The target is a bacterial DRTGG domain-containing protein: MTLLEVQKTLQAELLTLNVDLSRDVSSACASDLMSDVLAFHSPNTLILTGLTNQQTIRTVEIADAVGVVFVRGKRPENEIIEFALKKQIPLMTTNYCMYDASGLLYAKGLSGVTEQVRNFHKRND

The starting binder is a nanobody, numbered sequentially along its chain: QVQLQESGGGLVQAGGSLRLSCAASGILNSNPVYAWYRQTPGKQRERIAIIYILGQTYYVDSVKGRFTISRDDAKNTMYLQMNSLIPEDTAVYYCNLIEVGDHSLDDFWGRGTQVTVSS

Folding the sequences together gives this model.
Amino acid sequence: MTLLEVQKTLQAELLTLNVDLSRDVSSACASDLMSDVLAFHSPNTLILTGLTNQQTIRTVEIADAVGVVFVRGKRPENEIIEFALKKQIPLMTTNYCMYDASGLLYAKGLSGVTEQVRNFHKRND
Amino acid sequence: QVQLQESGGGLVQAGGSLRLSCAASGILNSNPVYAWYRQTPGKQRERIAIIYILGQTYYVDSVKGRFTISRDDAKNTMYLQMNSLIPEDTAVYYCNLIEVGDHSLDDFWGRGTQVTVSS
Repeated sequence: MTLLEVQKTLQAELLTLNVDLSRDVSSACASDLMSDVLAFHSPNTLILTGLTNQQTIRTVEIADAVGVVFVRGKRPENEIIEFALKKQIPLMTTNYCMYDASGLLYAKGLSGVTEQVRNFHKRND
Repeated sequence: QVQLQESGGGLVQAGGSLRLSCAASGILNSNPVYAWYRQTPGKQRERIAIIYILGQTYYVDSVKGRFTISRDDAKNTMYLQMNSLIPEDTAVYYCNLIEVGDHSLDDFWGRGTQVTVSS
């Protein structure tokens, strides 16, 4: 599915104007832990989170995620939105809670990051 | 305080190879993510390669197939093997080390090393 389809499915407000919403999303990671965002990365992974601080956006950039959906109507400071726009990182906000947002996307066929989790545990065993 | 030292830069003819090293000194609190960036005058610093904690690697298209990032966690060192170099690879190359906890991020940078590829 595309970022535009994510936006419609979650009734999300786009915070970073003039970013490409036609990009494909192949998986999603829902977490409030920055360590999870990096552990389960891929270039086409969407991040769902309640974290809105600068470190989280830097973590998303490092992970090369396709975009971020803030849950529970959470909204970062304007300076953070401007940083994300300069980096062409799509940011959205939805009123859905994390579980409901994840469920809506899963019902549309967007898979999670289970394979990345299994690979992570194998290496650390 | 973590400090990073790049080495292995220099002058090389087109088609040649170089191996960059980045040694981390100081106390690491967790296994890091490593990245290589490069910068040409008048342009923003560009990430060209990254290696994650489990050894997964990603490259920008301009270096894919020619450059290889690797890590030696026993030595707290990462490497960039650069093959089939072209003049467009001329830049200052920066080592980046990132430690990420559940609620924290520490971002460290080297001083950079010059790579010059002559035609």

All structures and binding outcomes here are computed predictions, and none comes from an assay.

The first step makes the edit p.Leu105Arg in the binder's CDR3, and the predicted outcome is a large decline in binding. Leu105 packs against target Gln55, Arg58 and Thr59, whereas the arginine variant cannot be placed reliably. A positive charge beside target Arg58 is a plausible cause. The starting design remains the parent, the best design so far.

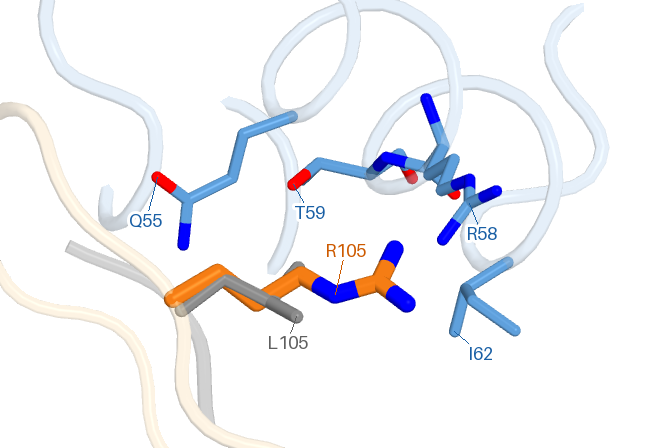
The edit p.Leu105Arg beside target Gln55, Arg58, Thr59 and Ile62, with the old side chain gray, the new one orange and target residues blue. Dashes in these pictures mark polar contacts in a single prediction; the description keeps to bonds found in a majority of the models.

The short version for p.Gly55Leu with p.Asp102Asn is likely worse binding. Binder Gly55, in CDR2, has no lasting contact, while Asp102, in CDR3, packs on target Leu33 and hydrogen-bonds to Met34 and Ser35. With no dependable model of the variant complex, neither edit can be singled out, and both are dropped.

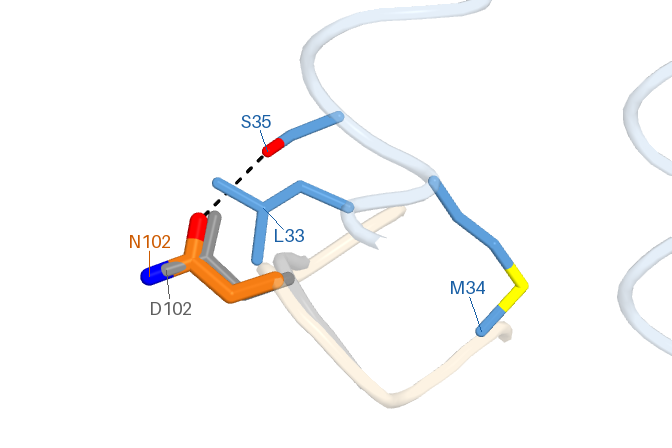
The edit p.Asp102Asn near target Leu33, Met34 and Ser35.

Computed against the parent, the combination of p.Tyr52Ser, p.Leu54Thr and p.Leu105Thr is negative for binding. In CDR2, Tyr52 packs on target Leu38, His41 and Ala63 and hydrogen-bonds to the Ile62 backbone, while Leu54 rests on target Phe120 and Arg123. Three smaller, more polar side chains probably sacrifice packing, though their placement is uncertain. The parent stays.

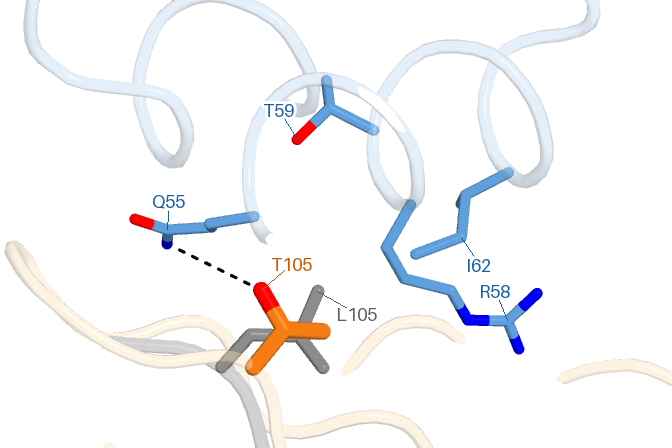
The edit p.Leu105Thr near target Gln55, Arg58, Thr59 and Ile62.

The edit p.Leu105Trp is predicted to stabilize the complex. The indole keeps leucine's partners, adds target Met34, Leu38 and Ile62, and hydrogen-bonds to Thr59, suggesting a good fit to this broad, partly hydrophobic patch. Binder Val100, Gly101 and Asp102 lose some contacts around target residues 33 to 35, but CDR1 engages target Arg123 through Ser30 and Asn31, the latter also packing on Phe120. This variant becomes the parent.

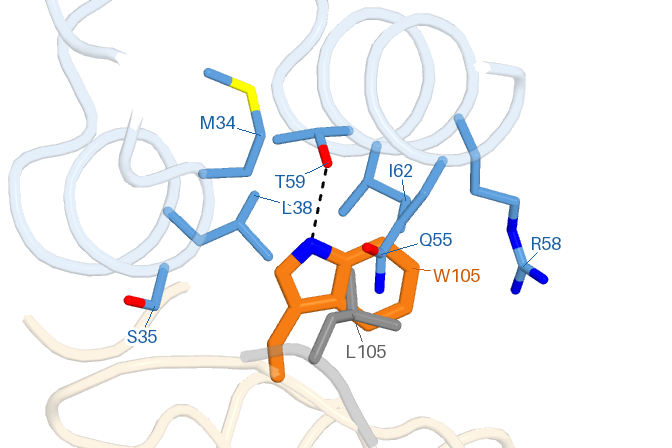
The edit p.Leu105Trp among target Met34, Leu38, Gln55, Arg58, Thr59 and Ile62, with the old binder laid onto the new pose.

Carrying p.Tyr52Thr, the binder is predicted to interact far more weakly than the parent. Tyr52 now packs on target His41 and Ala63 and still bonds to the Ile62 backbone. The variant finds no trustworthy position, and threonine is presumably too short to span these partners. Tyrosine stays.

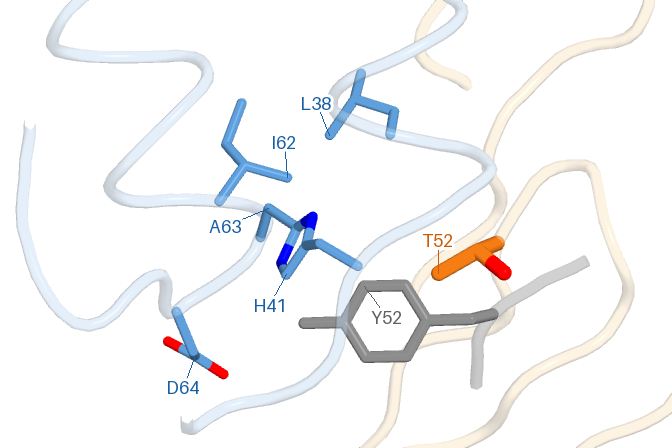
The edit p.Tyr52Thr near target His41, Ile62 and Ala63.

What p.Val100Arg does to modelled binding is reduce it sharply. Val100, in CDR3, sits against target Ser35 and Leu38, where a long, charged side chain may be hard to accommodate. The new complex is too uncertain to confirm this, and valine is kept.

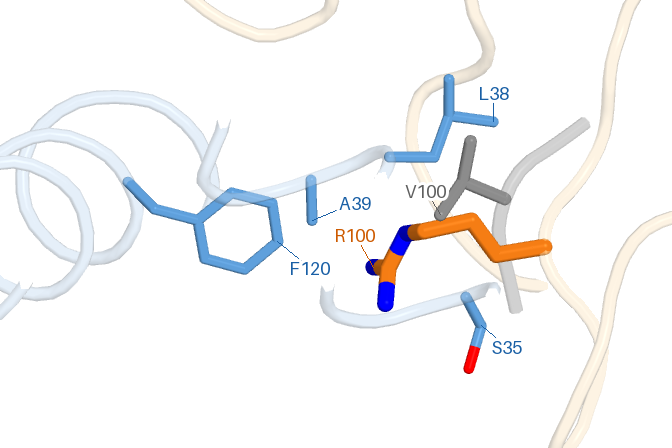
The edit p.Val100Arg near target Ser35 and Leu38.

The next step makes p.Tyr58Ser and p.Trp105Ile, and the predicted outcome is essentially no change. In CDR2, position 58 gives up packing on target His41 and only grazes Asp64. Ile105 retains target Met34, Arg58 and a backbone bond to Gln55, but covers less than tryptophan. CDR1 contacts also disappear. New contacts from binder Ile53 to target Leu38, and from Asp102 to target Leu33 and Met34, may compensate. The parent is unchanged.

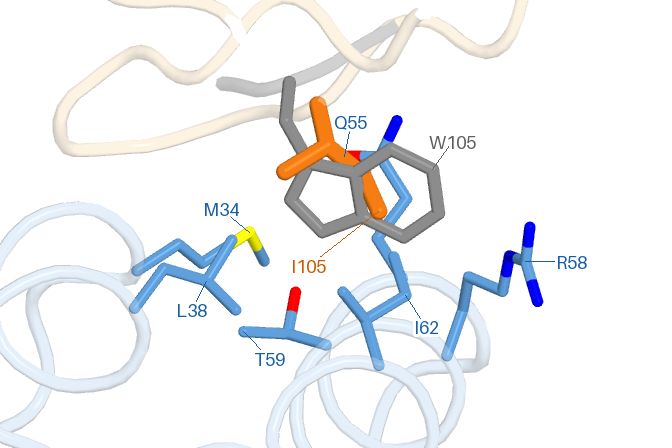
The edit p.Trp105Ile near target Met34, Gln55 and Arg58, with the old binder laid onto the new pose.

For p.Asn96Gln, in CDR3, the short version is likely better binding. Neither amide touches the target consistently, so direct contacts do not explain the gain. Framework Arg47 acquires a hydrogen bond to the backbone of target Glu61, which hints at an indirect effect. The edit is carried forward.

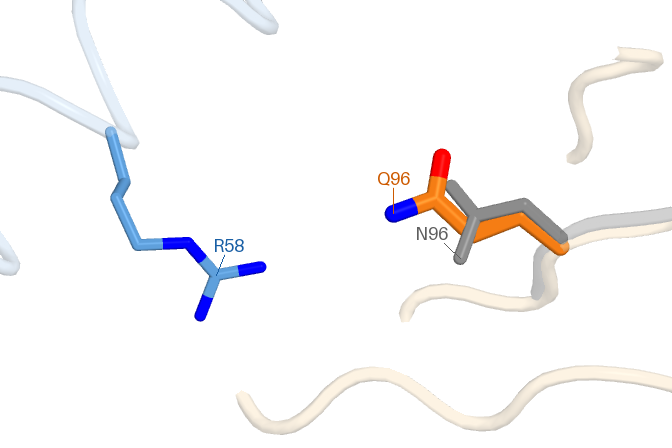
The edit p.Asn96Gln, shown with target Arg58.

Set against this parent, p.Leu54Thr computes as negative for binding. Leu54 packs on target Gln116, Asn119 and Phe120, whereas threonine merely brushes Ala39, His41 and Arg123. CDR1 also lets go of target Phe120 and Arg123. Leucine's nonpolar reach appears to support this side of the interface, and it is retained.

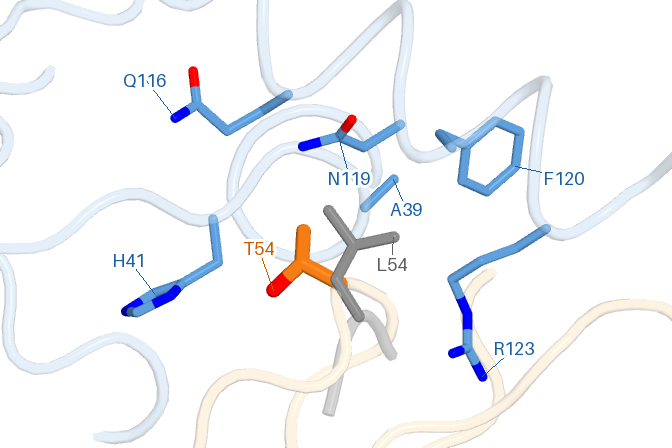
The edit p.Leu54Thr near target Gln116, Asn119, Phe120 and Arg123.

The edit p.Tyr52His is predicted to destabilize the complex severely. Histidine preserves packing on target His41 and Ile62 and the bond to the Ile62 backbone, and even adds a bond to His41, but it loses Ala63. The smaller, more polar ring may fill the site poorly, although the contacts hardly account for so large a decline. The edit is discarded.

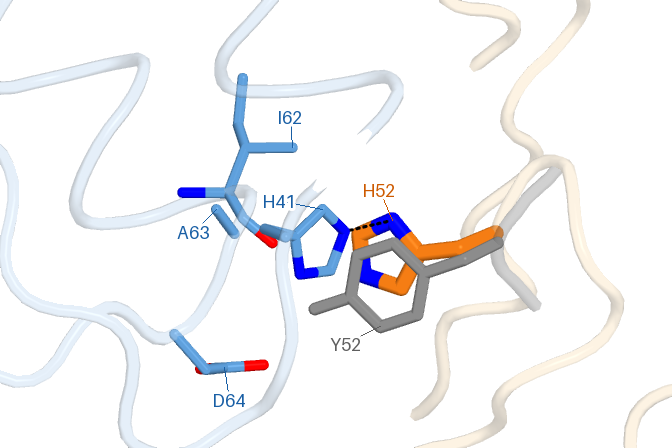
The edit p.Tyr52His among target His41, Ile62 and Ala63.

With p.Trp105Tyr, the binder forms a predicted interaction far weaker than the parent's. Tryptophan's spread from target Met34 to Ile62 and its bond to Thr59 give way to a complex with no well-defined arrangement. Since the smaller isoleucine was tolerated alongside another edit, shape or the placement of tyrosine's hydroxyl may matter more than size. Tryptophan stays.

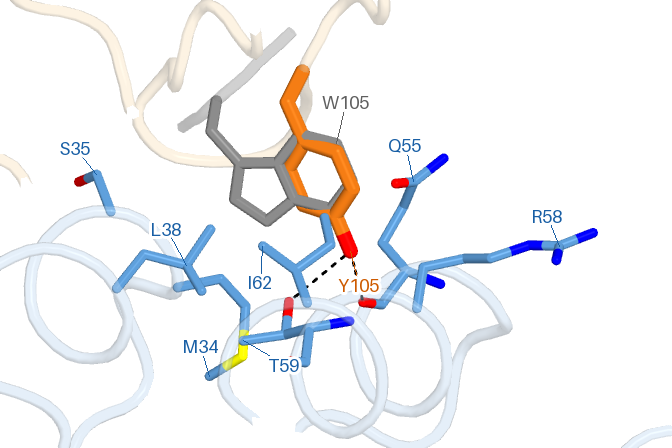
The edit p.Trp105Tyr near target Met34, Leu38, Arg58, Thr59 and Ile62.

What p.His103Tyr and p.Ser104Asp together do to modelled binding is improve it. In CDR3, His103 makes only glancing contact, but Tyr103 packs on target Leu33 and pairs its backbone with Met34 and Ser35. Position 104 trades a backbone bond to target Ser35 for packing and hydrogen bonding with Gln55, whose amide suits a carboxylate partner. Binder Ser30 and Gly101 lose backbone bonds. Either edit could drive the gain, and both enter the parent.

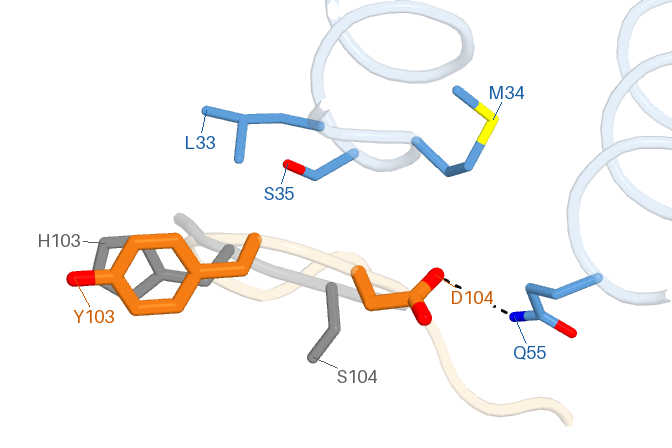
The edits p.His103Tyr and p.Ser104Asp beside target Leu33, Met34, Ser35 and Gln55.

The next step makes p.Tyr58Thr, p.Gln96Asn and p.Asp107Glu, and the predicted outcome is an improvement. Position 58 surrenders its packing and hydrogen bond with target His41, and the restored Asn96 still has no stable contact. In CDR3, the longer Glu107 preserves the salt bridge to target Arg58, which framework Tyr37 now also bonds. CDR1 gains bonds to target Arg123 and Asn124, while binder Gln56 and Tyr103 lose some contacts. The credit cannot be divided, and all three edits are adopted.

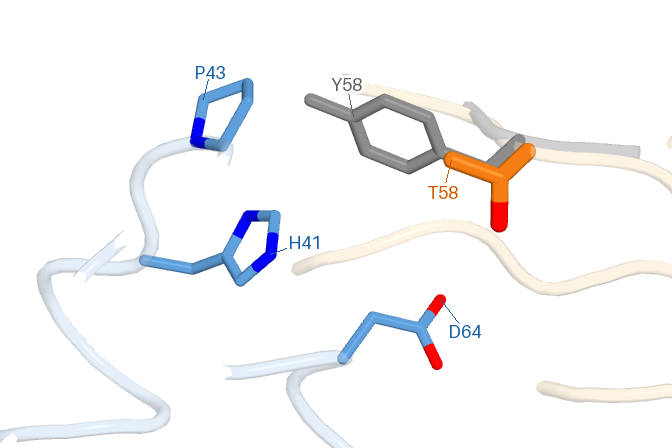
The edit p.Tyr58Thr near target His41, Pro43 and Asp64.

In short, p.Ser30Pro, p.Thr58Ala and p.Trp105Leu together likely bind far worse. Pro30 lacks serine's backbone bond to target Arg123, and Ala58 loses a faint contact with Asp64. Leu105 gives up packing on target Leu38, Gln55 and Ile62 and the bond to Thr59. The binder shifts, gaining contacts with target Leu38 elsewhere but losing Asn31's hold on Phe120, Arg123 and Asn124. Changes in both CDR1 and CDR3 could contribute, and the parent stands.

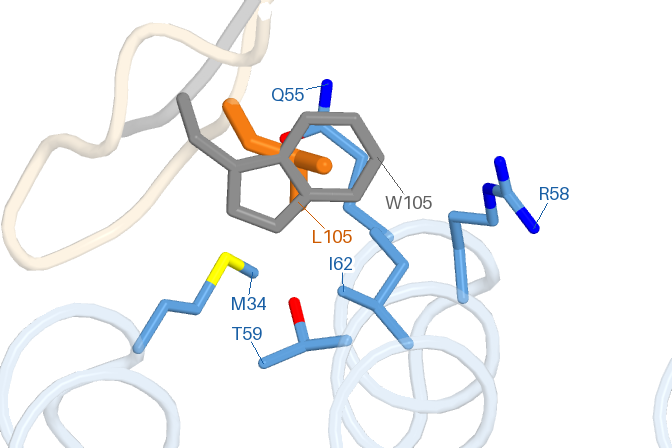
The edit p.Trp105Leu near target Met34, Arg58, Thr59 and Ile62, with the old binder laid onto the new pose.

Computed against the parent, p.Tyr52Phe with p.Tyr103His and p.Asp104Ser is negative for binding. Phe52 keeps the packing on target His41, Ile62 and Ala63 but has no hydroxyl for the Ile62 backbone. The two reversions weaken contact with target Leu33, Ser35 and Gln55. Because they undo an earlier gain, the hydroxyl's own value remains unresolved. None is kept.

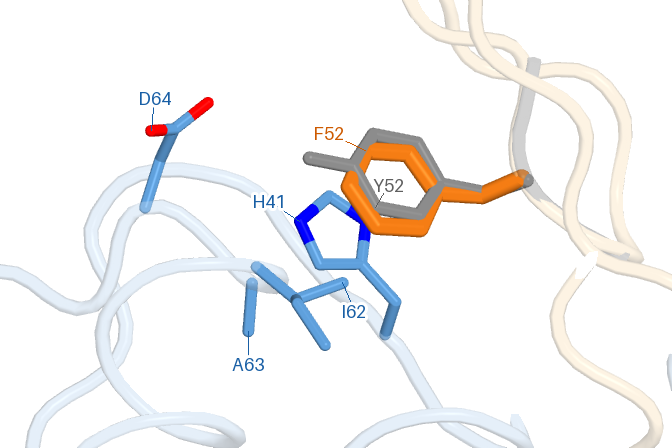
The edit p.Tyr52Phe among target His41, Ile62 and Ala63.

The edit p.Tyr52Asn is predicted to destabilize the complex greatly. Asparagine only skims target His41, losing the ring's packing and the bond to Ile62, while binder Leu54 slips off target Gln116 and Phe120. As with threonine, a short polar group seems unable to replace the ring. The parent is retained.

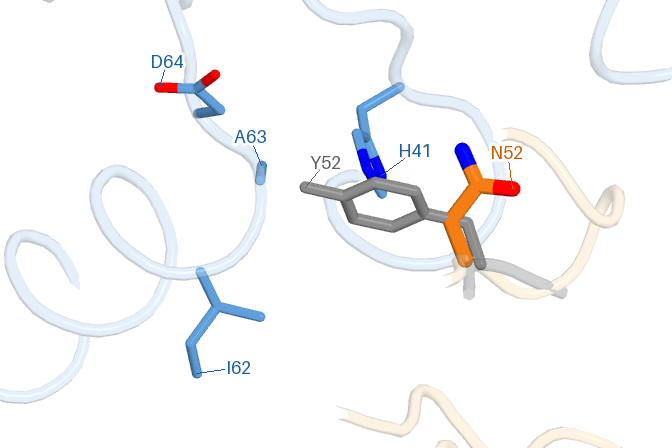
The edit p.Tyr52Asn near target His41, Ile62 and Ala63.

The best design overall differs from the start by p.Tyr58Thr, p.His103Tyr, p.Ser104Asp, p.Leu105Trp and p.Asp107Glu. It is predicted to bind far better, with a confidently modelled interface: QVQLQESGGGLVQAGGSLRLSCAASGILNSNPVYAWYRQTPGKQRERIAIIYILGQTTYVDSVKGRFTISRDDAKNTMYLQMNSLIPEDTAVYYCNLIEVGDYDWDEFWGRGTQVTVSS

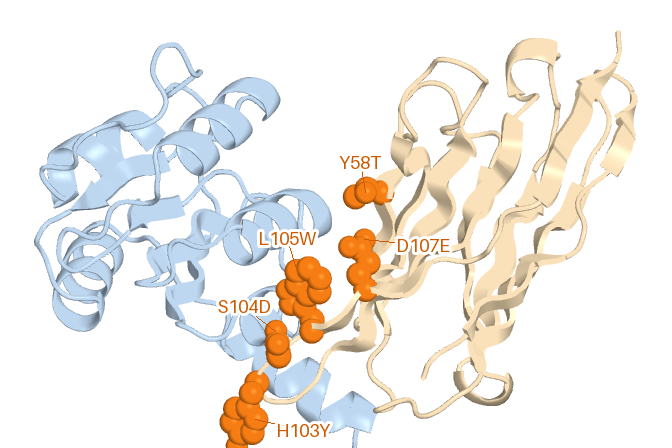
The whole final complex, with the target pale blue, the binder pale orange and side chains that differ from the start as orange spheres.

Against this target, the predictions favor two aromatic anchors on the binder. Tyr52 packs among target His41, Ile62 and Ala63 and bonds to the Ile62 backbone, while Trp105 covers Met34, Leu38 and the helix from Gln55 to Ile62. Around them, the models prefer nonpolar Leu54 against target Phe120, compact Val100 against Leu38, and the pair Tyr103 and Asp104 against Leu33, Ser35 and Gln55. The best design also keeps an acid at binder position 107 for target Arg58, binder Arg47 for target Asp64, and CDR1 hydrogen bonds to target Arg123 and Asn124. Binder position 58 appears not to need a ring. The predictions argue against arginine at binder positions 100 and 105, tyrosine at 105, threonine at 54, and smaller polar replacements for Tyr52.